# Reading a minibinder against a DUF370 domain protein, swap by swap

The target is a DUF370 domain-containing protein from Bacillota, and the binder is a 79-residue minibinder. The structures and the binding outcomes here are all computed estimates; nothing has been tested at the bench.

Target sequence: MIVHIGDNISLLKKDILLMLDANTVSKSQDNKKFIENLIKNKSLVNKLDHNTKTYIIALDNSKKSQMAEYKRYKLYGSKISSSSILKRINTNGQDWGKVNG

Starting design: SVSVLPDDEGGYYIIISFKGFPEGLSIPDLLKMREDLEKEFLEKYGINIRISFVNMPEAEEEYVTKEEVREMIKEALAQ

The two are predicted to dock like this:
Amino acid sequence: MIVHIGDNISLLKKDILLMLDANTVSKSQDNKKFIENLIKNKSLVNKLDHNTKTYIIALDNSKKSQMAEYKRYKLYGSKISSSSILKRINTNGQDWGKVNG
Amino acid sequence: SVSVLPDDEGGYYIIISFKGFPEGLSIPDLLKMREDLEKEFLEKYGINIRISFVNMPEAEEEYVTKEEVREMIKEALAQ
């Protein structure tokens, strides 16, 4: 039940909470601040740069019971668009109707 | 749109994708909506769900409400 998000990173589908277009996030000060706070709280797992197309916010299973908002999550950057990652999730997980084509 | 994927434990992964960039998109609001609906479906219907929200980069702007997401999940689970 995994999905590859690039850079040799694979995530469990059940852990993915949000997949957000990076350009969309950059247009909102509140959302930019949330991302920055995740980084400040050392929740960023990989590297963000100008090629990042998608922010992925996932559960941190090691801290699932913690109540601190930024410490409950892991942040990933992906060079793959959110729509492309969604297609990978749907293809690997077999949504309704795919097989019968 | 909504996609429903069964998990290995009798529950479902529910993927809610919305097109465009909704004005006022709030990461904390989406995370809270996700938590609230996951608790609601477990408590009221006995169904374990995990919700993921996906913002699509291209398309017309679109807003989703908690009520709309609730109805989308109910319809998807009912078939």

In the starting model, the binder lays one helix and one strand across the target. The helix is the greasy part: I27, L30 and L31 sit against the target's L17, L18, L20, F34, I35 and Y73, with P28 also on F34. Next to it, the strand from R50 to N55 pairs backbone to backbone with the target's L17 and M19. Around the rim, Y13 covers the target's M1, K13 and K14, F21 rests on T24, M56 sits on S83 and L86, and E35 forms a salt bridge with R72.

Each trial below changes the best design so far. Try guessing each outcome before reading on.

## Trial 1: positions 21, 25 and 29

The swaps were F to K at position 21, L to T at position 25 and D to K at position 29. F21, in a loop, packed on the target's T24. L25 only grazed N31, and D29 had no steady contact. With these swaps, the binder was predicted to hold the target just as firmly, so the starting design stayed the best. K21 mostly let go of T24, while T25 hydrogen-bonded to N31 through both backbone and side chain. The new polar contacts may have offset the lost aromatic one.

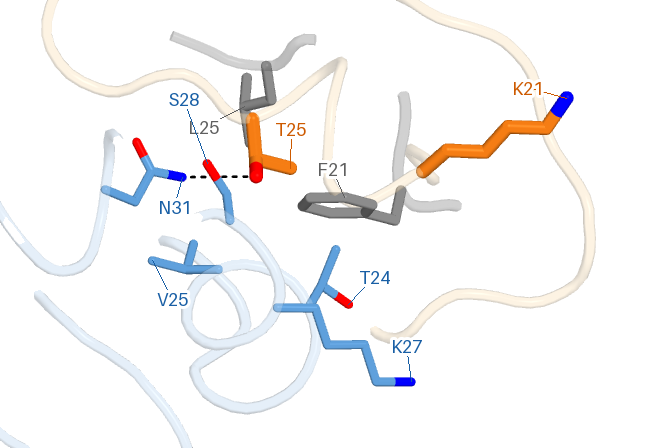
Close-up of L to T at position 25 and F to K at position 21, with old side chains gray, new ones orange and target residues, including T24 and N31, blue. Only one of the repeated predictions is pictured each time, with dashes for its possible hydrogen bonds; the text counts only contacts that most of the models share.

## Trial 2: positions 50, 54 and 55

Three strand residues changed: R to E at position 50, V to M at position 54 and N to K at position 55. R50's side chain hydrogen-bonded to the backbone of the target's K14. V54 packed on M19 and L86, and N55 sat among M19, L20, D21, T24 and S82. Together the swaps were expected to render the binder less potent than the best design so far, and they were dropped. K55 gained a salt bridge with D21, but E50 lost its bond to K14, and greasy contacts with L18 and L86 thinned out nearby. That loss of packing may have outweighed the new charge pair.

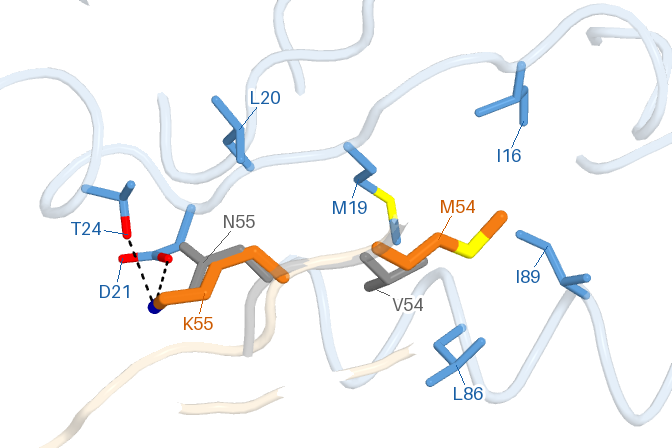
Close-up of N to K at position 55 and V to M at position 54, with the target's M19, D21, T24, L86 and I89 among the residues drawn.

## Trial 3: positions 13, 21 and 56

The swaps were Y to L at position 13, F to A at position 21 and M to F at position 56. Y13, on a strand, packed on the target's M1, K13 and K14; F21 packed on T24; M56 packed on S83 and L86. Predicted affinity showed no departure from the best design so far, which stayed as it was. L13 kept only K13, and A21 barely reached T24. F56 added S82 to its contacts, and the binder's E9 formed a salt bridge with K14. Gains and losses plausibly cancelled.

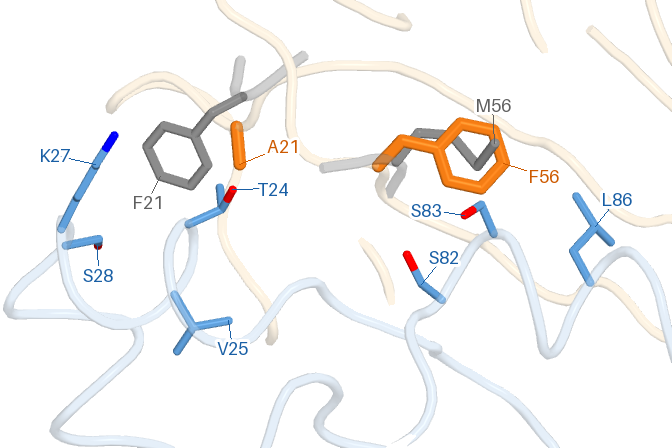
Close-up of M to F at position 56 and F to A at position 21, with the target's T24, S82, S83 and L86 among the residues drawn.

## Trial 4: positions 7, 34 and 52

The swaps were D to V at position 7, R to L at position 34 and S to W at position 52. D7 had no steady contact, R34 packed on the target's L17 from the helix, and S52's side chain hydrogen-bonded to the backbone of I16. With the trio in place, the binder was modelled as holding the target less firmly, and it was not kept. On paper W52 gained contacts, reaching K13, I16 and I89, while L34 still covered L17. The contacts don't explain the decline; tryptophan's bulk may have been costly to fit.

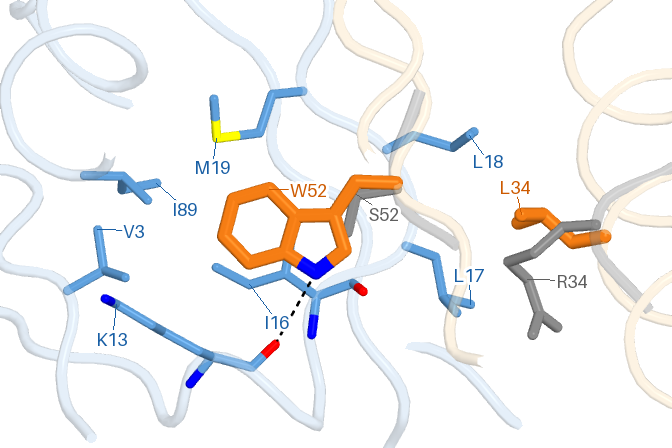
Close-up of S to W at position 52 and R to L at position 34, with the target's K13, I16, L17 and I89 among the residues drawn.

## Trial 5: positions 21, 25 and 52

F to K at position 21 and L to T at position 25 returned, now with S to L at position 52. As before, F21 packed on T24, L25 grazed N31, and S52 bonded to the backbone of I16. The combination was predicted to be as potent as the best design so far, which did not change. L52 gave up the hydrogen bond but packed on the target's I16, L17 and L18. This looks like an even trade of a polar contact for greasy ones.

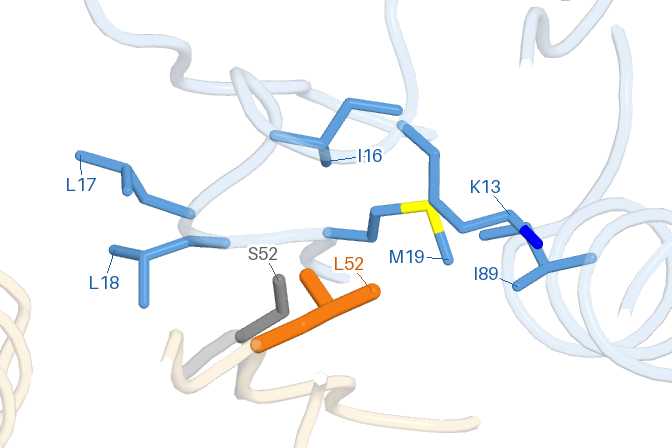
Close-up of S to L at position 52, with the target's I16, L17 and L18 among the residues drawn.

## Trial 6: positions 21, 27 and 79

The swaps were F to I at position 21, I to K at position 27 and Q to N at position 79. F21 packed on T24, and Q79 touched nothing steadily. I27 was central to the helix, packing on the target's L18, L20, N31, F34, I35 and I57. The predicted affinity was a decline from the best design so far, and the swaps were left behind. I21 kept T24 and added S28, but K27 lost I35 and I57. A charged side chain probably suits that greasy pocket poorly.

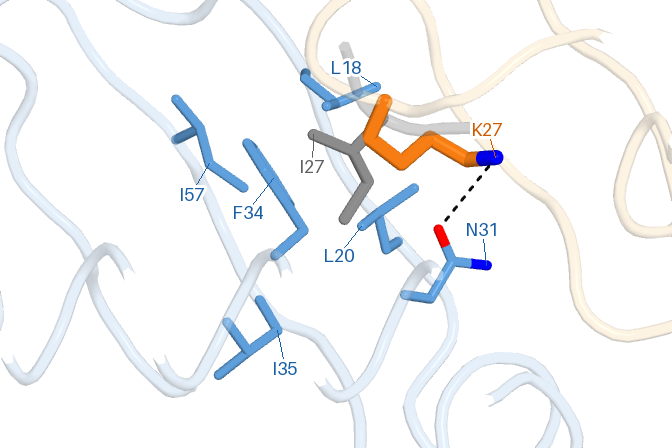
Close-up of I to K at position 27, with the target's L18, L20, N31, F34, I35 and I57 drawn.

## Trial 7: positions 3 and 56

The swaps were S to D at position 3 and M to E at position 56. S3, on the first strand, barely met the target's N90, and M56 packed on S83 and L86. With both, the binder was predicted to hold the target just as firmly, so neither was adopted. D3 hydrogen-bonded to N90 and E56 to S83, while L86 lost its cover. New polar bonds seem to have paid for the lost greasy contact.

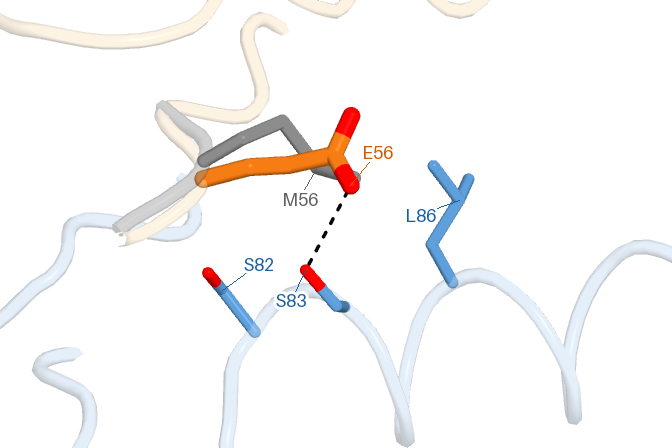
Close-up of M to E at position 56, with the target's S82, S83 and L86 drawn.

## Trial 8: positions 55, 56 and 61

M to E at position 56 came back, with N to S at position 55 and E to R at position 61. N55 paired with M19, touched L20 and T24, and used its side chain to bond to the backbone of D21. M56 packed on S83 and L86, and E61 had no steady contact. These swaps were expected to make the binder more potent than the best design so far, and all three were carried forward. S55 dropped T24 but paired through its backbone with D21 as well as M19, and E56 bonded to S83. The smaller serine may let the strands pair more closely, though position 61 can't be ruled out as a contributor.

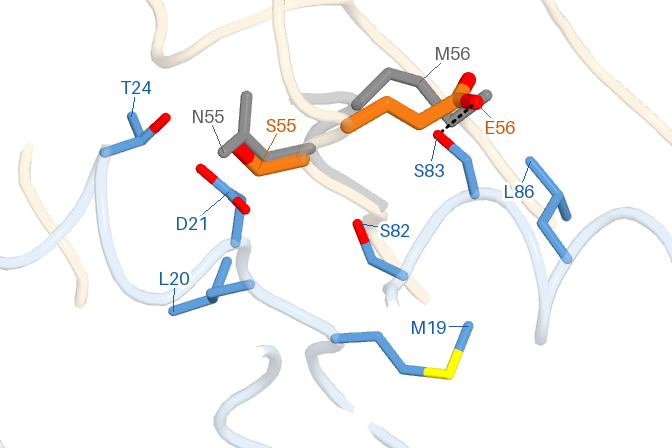
Close-up of N to S at position 55 and M to E at position 56, with the target's M19, D21, T24 and S83 among the residues drawn.

## Trial 9: positions 5, 35 and 51

The swaps were L to M at position 5, E to Q at position 35 and I to K at position 51. L5 grazed the target's K13, D95 and G97, E35 held its salt bridge with R72, and I51 barely touched I16 and L17. Predicted affinity fell far below that of the best design so far, which was kept. M5 lost its light contacts, and uncharged Q35 lost the salt bridge. K51 touched the target no more than I51 had. These changes look too small for so large a drop; a lysine at 51 may instead disturb the binder's own packing.

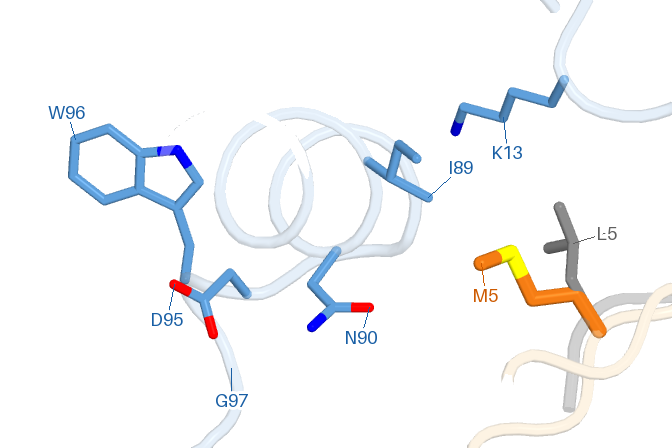
Close-up of L to M at position 5, with the target's K13, N90, D95 and G97 among the residues drawn.

## Trial 10: positions 34, 35 and 55

The swaps were R to L at position 34, E to V at position 35 and S to V at position 55. R34 packed on L17, E35 bridged to R72, and S55 paired with M19 and D21. With these, the binder was modelled as holding the target just as firmly, and the best design stood. V35 lost the salt bridge, L34 kept L17, and V55 kept the pairing while regaining T24. The extra greasy contact may have made up for the missing charge pair.

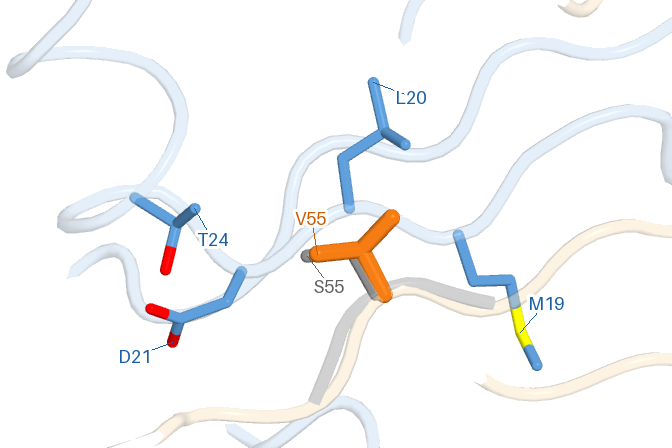
Close-up of S to V at position 55, with the target's M19, L20, D21 and T24 drawn.

## Trial 11: positions 5 and 26

The swaps were L to W at position 5 and S to Q at position 26. L5 grazed K13, D95 and G97, and S26, in the loop before the helix, grazed N31. The pair was predicted to leave the binder equally potent, and was not carried forward. W5 packed on K13, N90 and G93, and Q26 hydrogen-bonded to S28 and N31. Even so, I27 lost L18, which may have offset these gains at the rim.

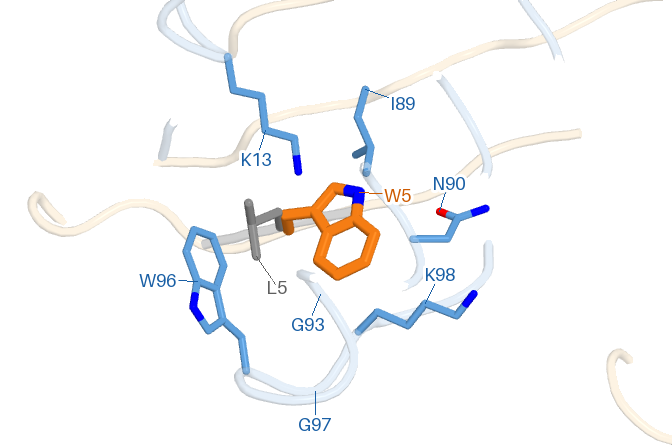
Close-up of L to W at position 5, with the target's K13, N90 and G93 among the residues drawn.

## Trial 12: positions 13 and 17

Y to L at position 13 returned, with S to P at position 17. In this background Y13 packed on K14, and S17 barely met L86. Predicted affinity was an improvement over the best design so far, and both swaps were carried forward. L13 packed on K13, and P17 had no steady contact. Elsewhere, S3 bonded to N90, E9 bridged to K14, and I15 packed on L86 again. The opposite charges of E9 and K14 may have helped, but the two swaps can't be separated.

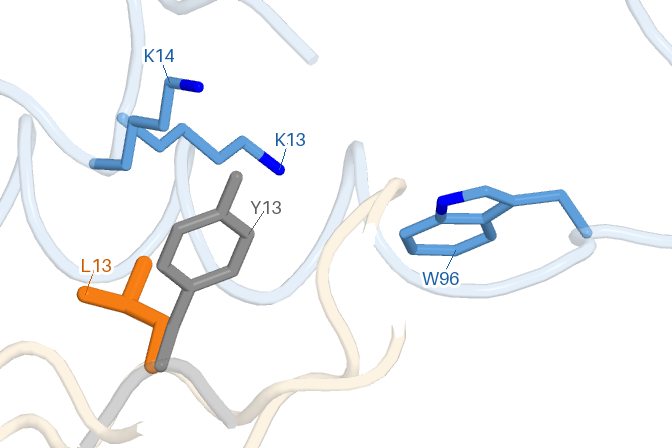
Close-up of Y to L at position 13, with the target's K13, K14 and W96 drawn.

## Trial 13: positions 30, 53 and 55

The swaps were L to N at position 30, F to Y at position 53 and S to D at position 55. L30 and F53 both packed on L18, and S55 paired with M19 and bonded to the backbone of D21. With them, the binder was predicted to hold the target less firmly, and they were dropped. N30 barely touched L18, and Y53 kept its pairing but lost L18. D55 gained a bond to T24, yet sat against D21. Lost greasy cover and two like charges side by side are both plausible causes.

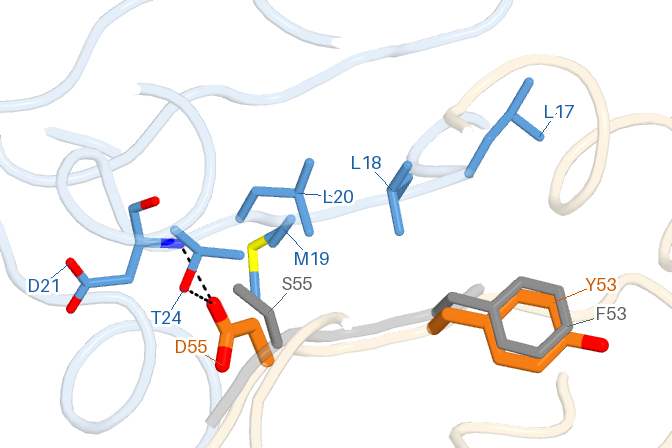
Close-up of S to D at position 55 and F to Y at position 53, with the target's L18, M19, D21 and T24 among the residues drawn.

## Trial 14: positions 3 and 78

The swaps were S to D at position 3 and A to S at position 78. S3 already hydrogen-bonded to N90, and A78, near the binder's end, had no steady contact. Together they were expected to leave the binder as potent as the best design so far, which remained in place. D3 kept the bond to N90 and S78 touched nothing, so little had changed at the interface.

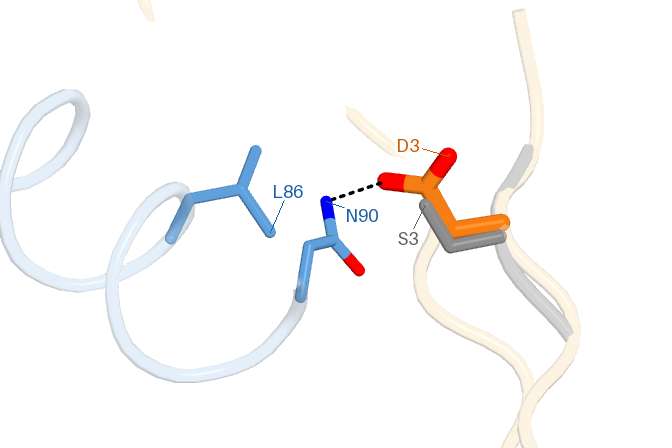
Close-up of S to D at position 3, with the target's L86 and N90 drawn.

## Trial 15: positions 25, 52 and 78

The swaps were L to Q at position 25, S to L at position 52 and A to S at position 78. L25 grazed N31, S52's side chain bonded to the backbone of I16, and A78 was free of the target. Predicted affinity was again an improvement over the best design so far, and all three were carried forward. L52 packed on I16, L17 and L18, while Q25 and S78 made no steady contact. Greasy cover from L52 is the likeliest reason, though the same swap brought no gain in trial 5 with different partners.

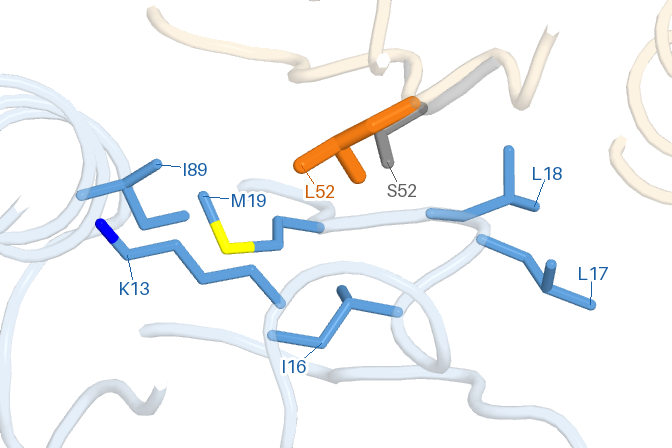
Close-up of S to L at position 52 in the later background, with the target's I16, L17, L18 and M19 among the residues drawn.

## Trial 16: positions 50, 56 and 57

The swaps were R to N at position 50, E to S at position 56 and P to A at position 57. R50 bonded to the backbone of K14, E56 to S83, and P57 packed on D21. With all three, the binder was predicted to hold the target just as firmly, and none was kept. N50 and S56 barely touched the target, and A57 let go of D21. K19's backbone did gain a bond to T24, but the contacts don't fully explain why so much could be lost at no predicted cost.

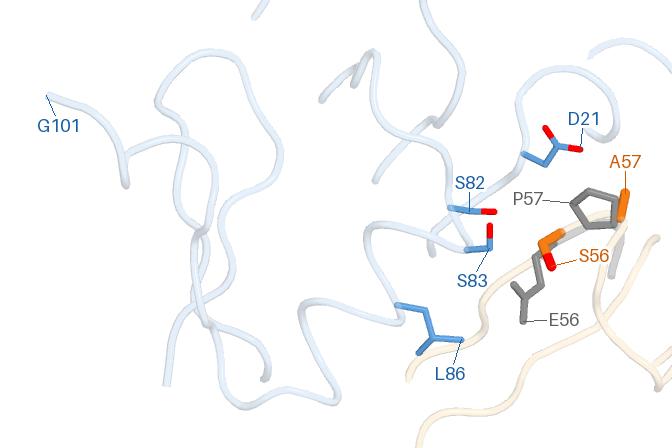
Close-up of E to S at position 56 and P to A at position 57, with the target's D21, S82 and S83 among the residues drawn.

## Trial 17: positions 56 and 58

The swaps were E to M at position 56, restoring the starting residue, and E to G at position 58. E56 bonded to S83, and E58 had no steady contact. The pair was predicted to render the binder equally potent, so the best design so far stood. M56 packed on S83 and L86, trading a polar contact for a greasy one, while some contacts by L30, F53 and V54 were lost.

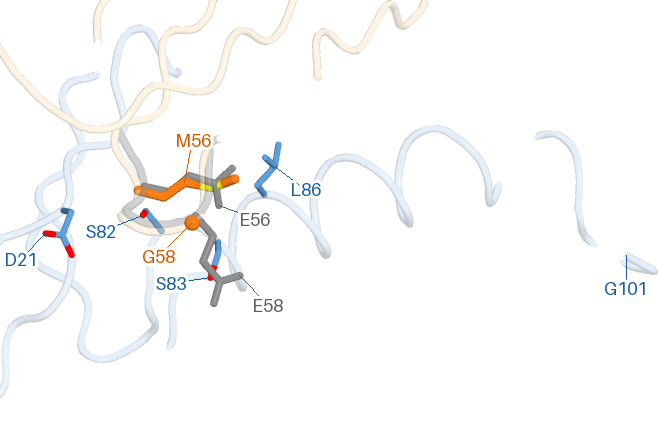
Close-up of E to M at position 56 and E to G at position 58, with the target's D21, S83 and L86 among the residues drawn.

## Where it ended up

The design from trial 15 was the overall best, with predicted binding far better than the start's. It carries L13, P17, Q25, L52, S55, E56, R61 and S78.

Final design: SVSVLPDDEGGYLIIIPFKGFPEGQSIPDLLKMREDLEKEFLEKYGINIRILFVSEPEAEREYVTKEEVREMIKEALSQ

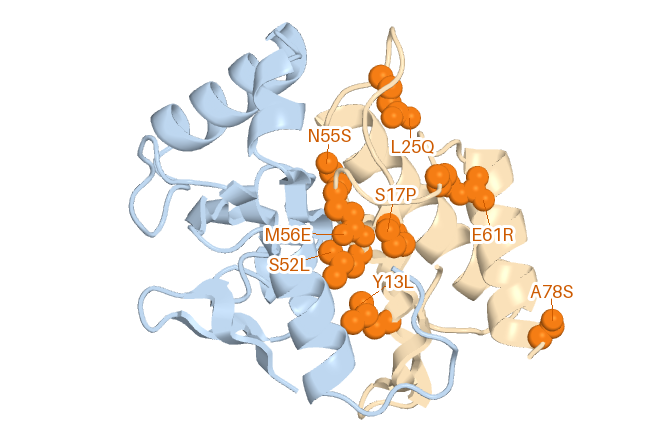
The whole final complex, with the target pale blue, the binder pale orange and the side chains that differ from the start shown as orange spheres.

## What this target wants from a binder

The predictions favor a greasy helix face. I27, P28, L30 and L31 cover the target's L17, L18, L20, F34, I35 and Y73, and the trials that put lysine at 27 or asparagine at 30 both declined, though in company with other swaps.

On the strand, position 55 appears to want a small side chain that leaves the backbone pairing with M19 and D21 intact. Serine came in with a gain and valine was neutral, while lysine and aspartate appeared in losing sets. Position 52 seems to suit leucine, which was neutral once and part of a gain once; tryptophan there came with a decline. Keeping F53 and I51 is the cautious choice, since Y53 and K51 each appeared in a losing set.

The rim is more forgiving. Position 56 took methionine, phenylalanine, glutamate or serine with little sign of preference, and position 21 tolerated lysine or alanine. Leucine at 13 was neutral or better, and E9 can pair with the target's K14. Arginine at 50 is a reasonable default: asparagine was neutral, and glutamate came with a decline.

What to avoid, on these predictions, is charge in the greasy center, a negative side chain beside D21, and counting contacts as if more were always better.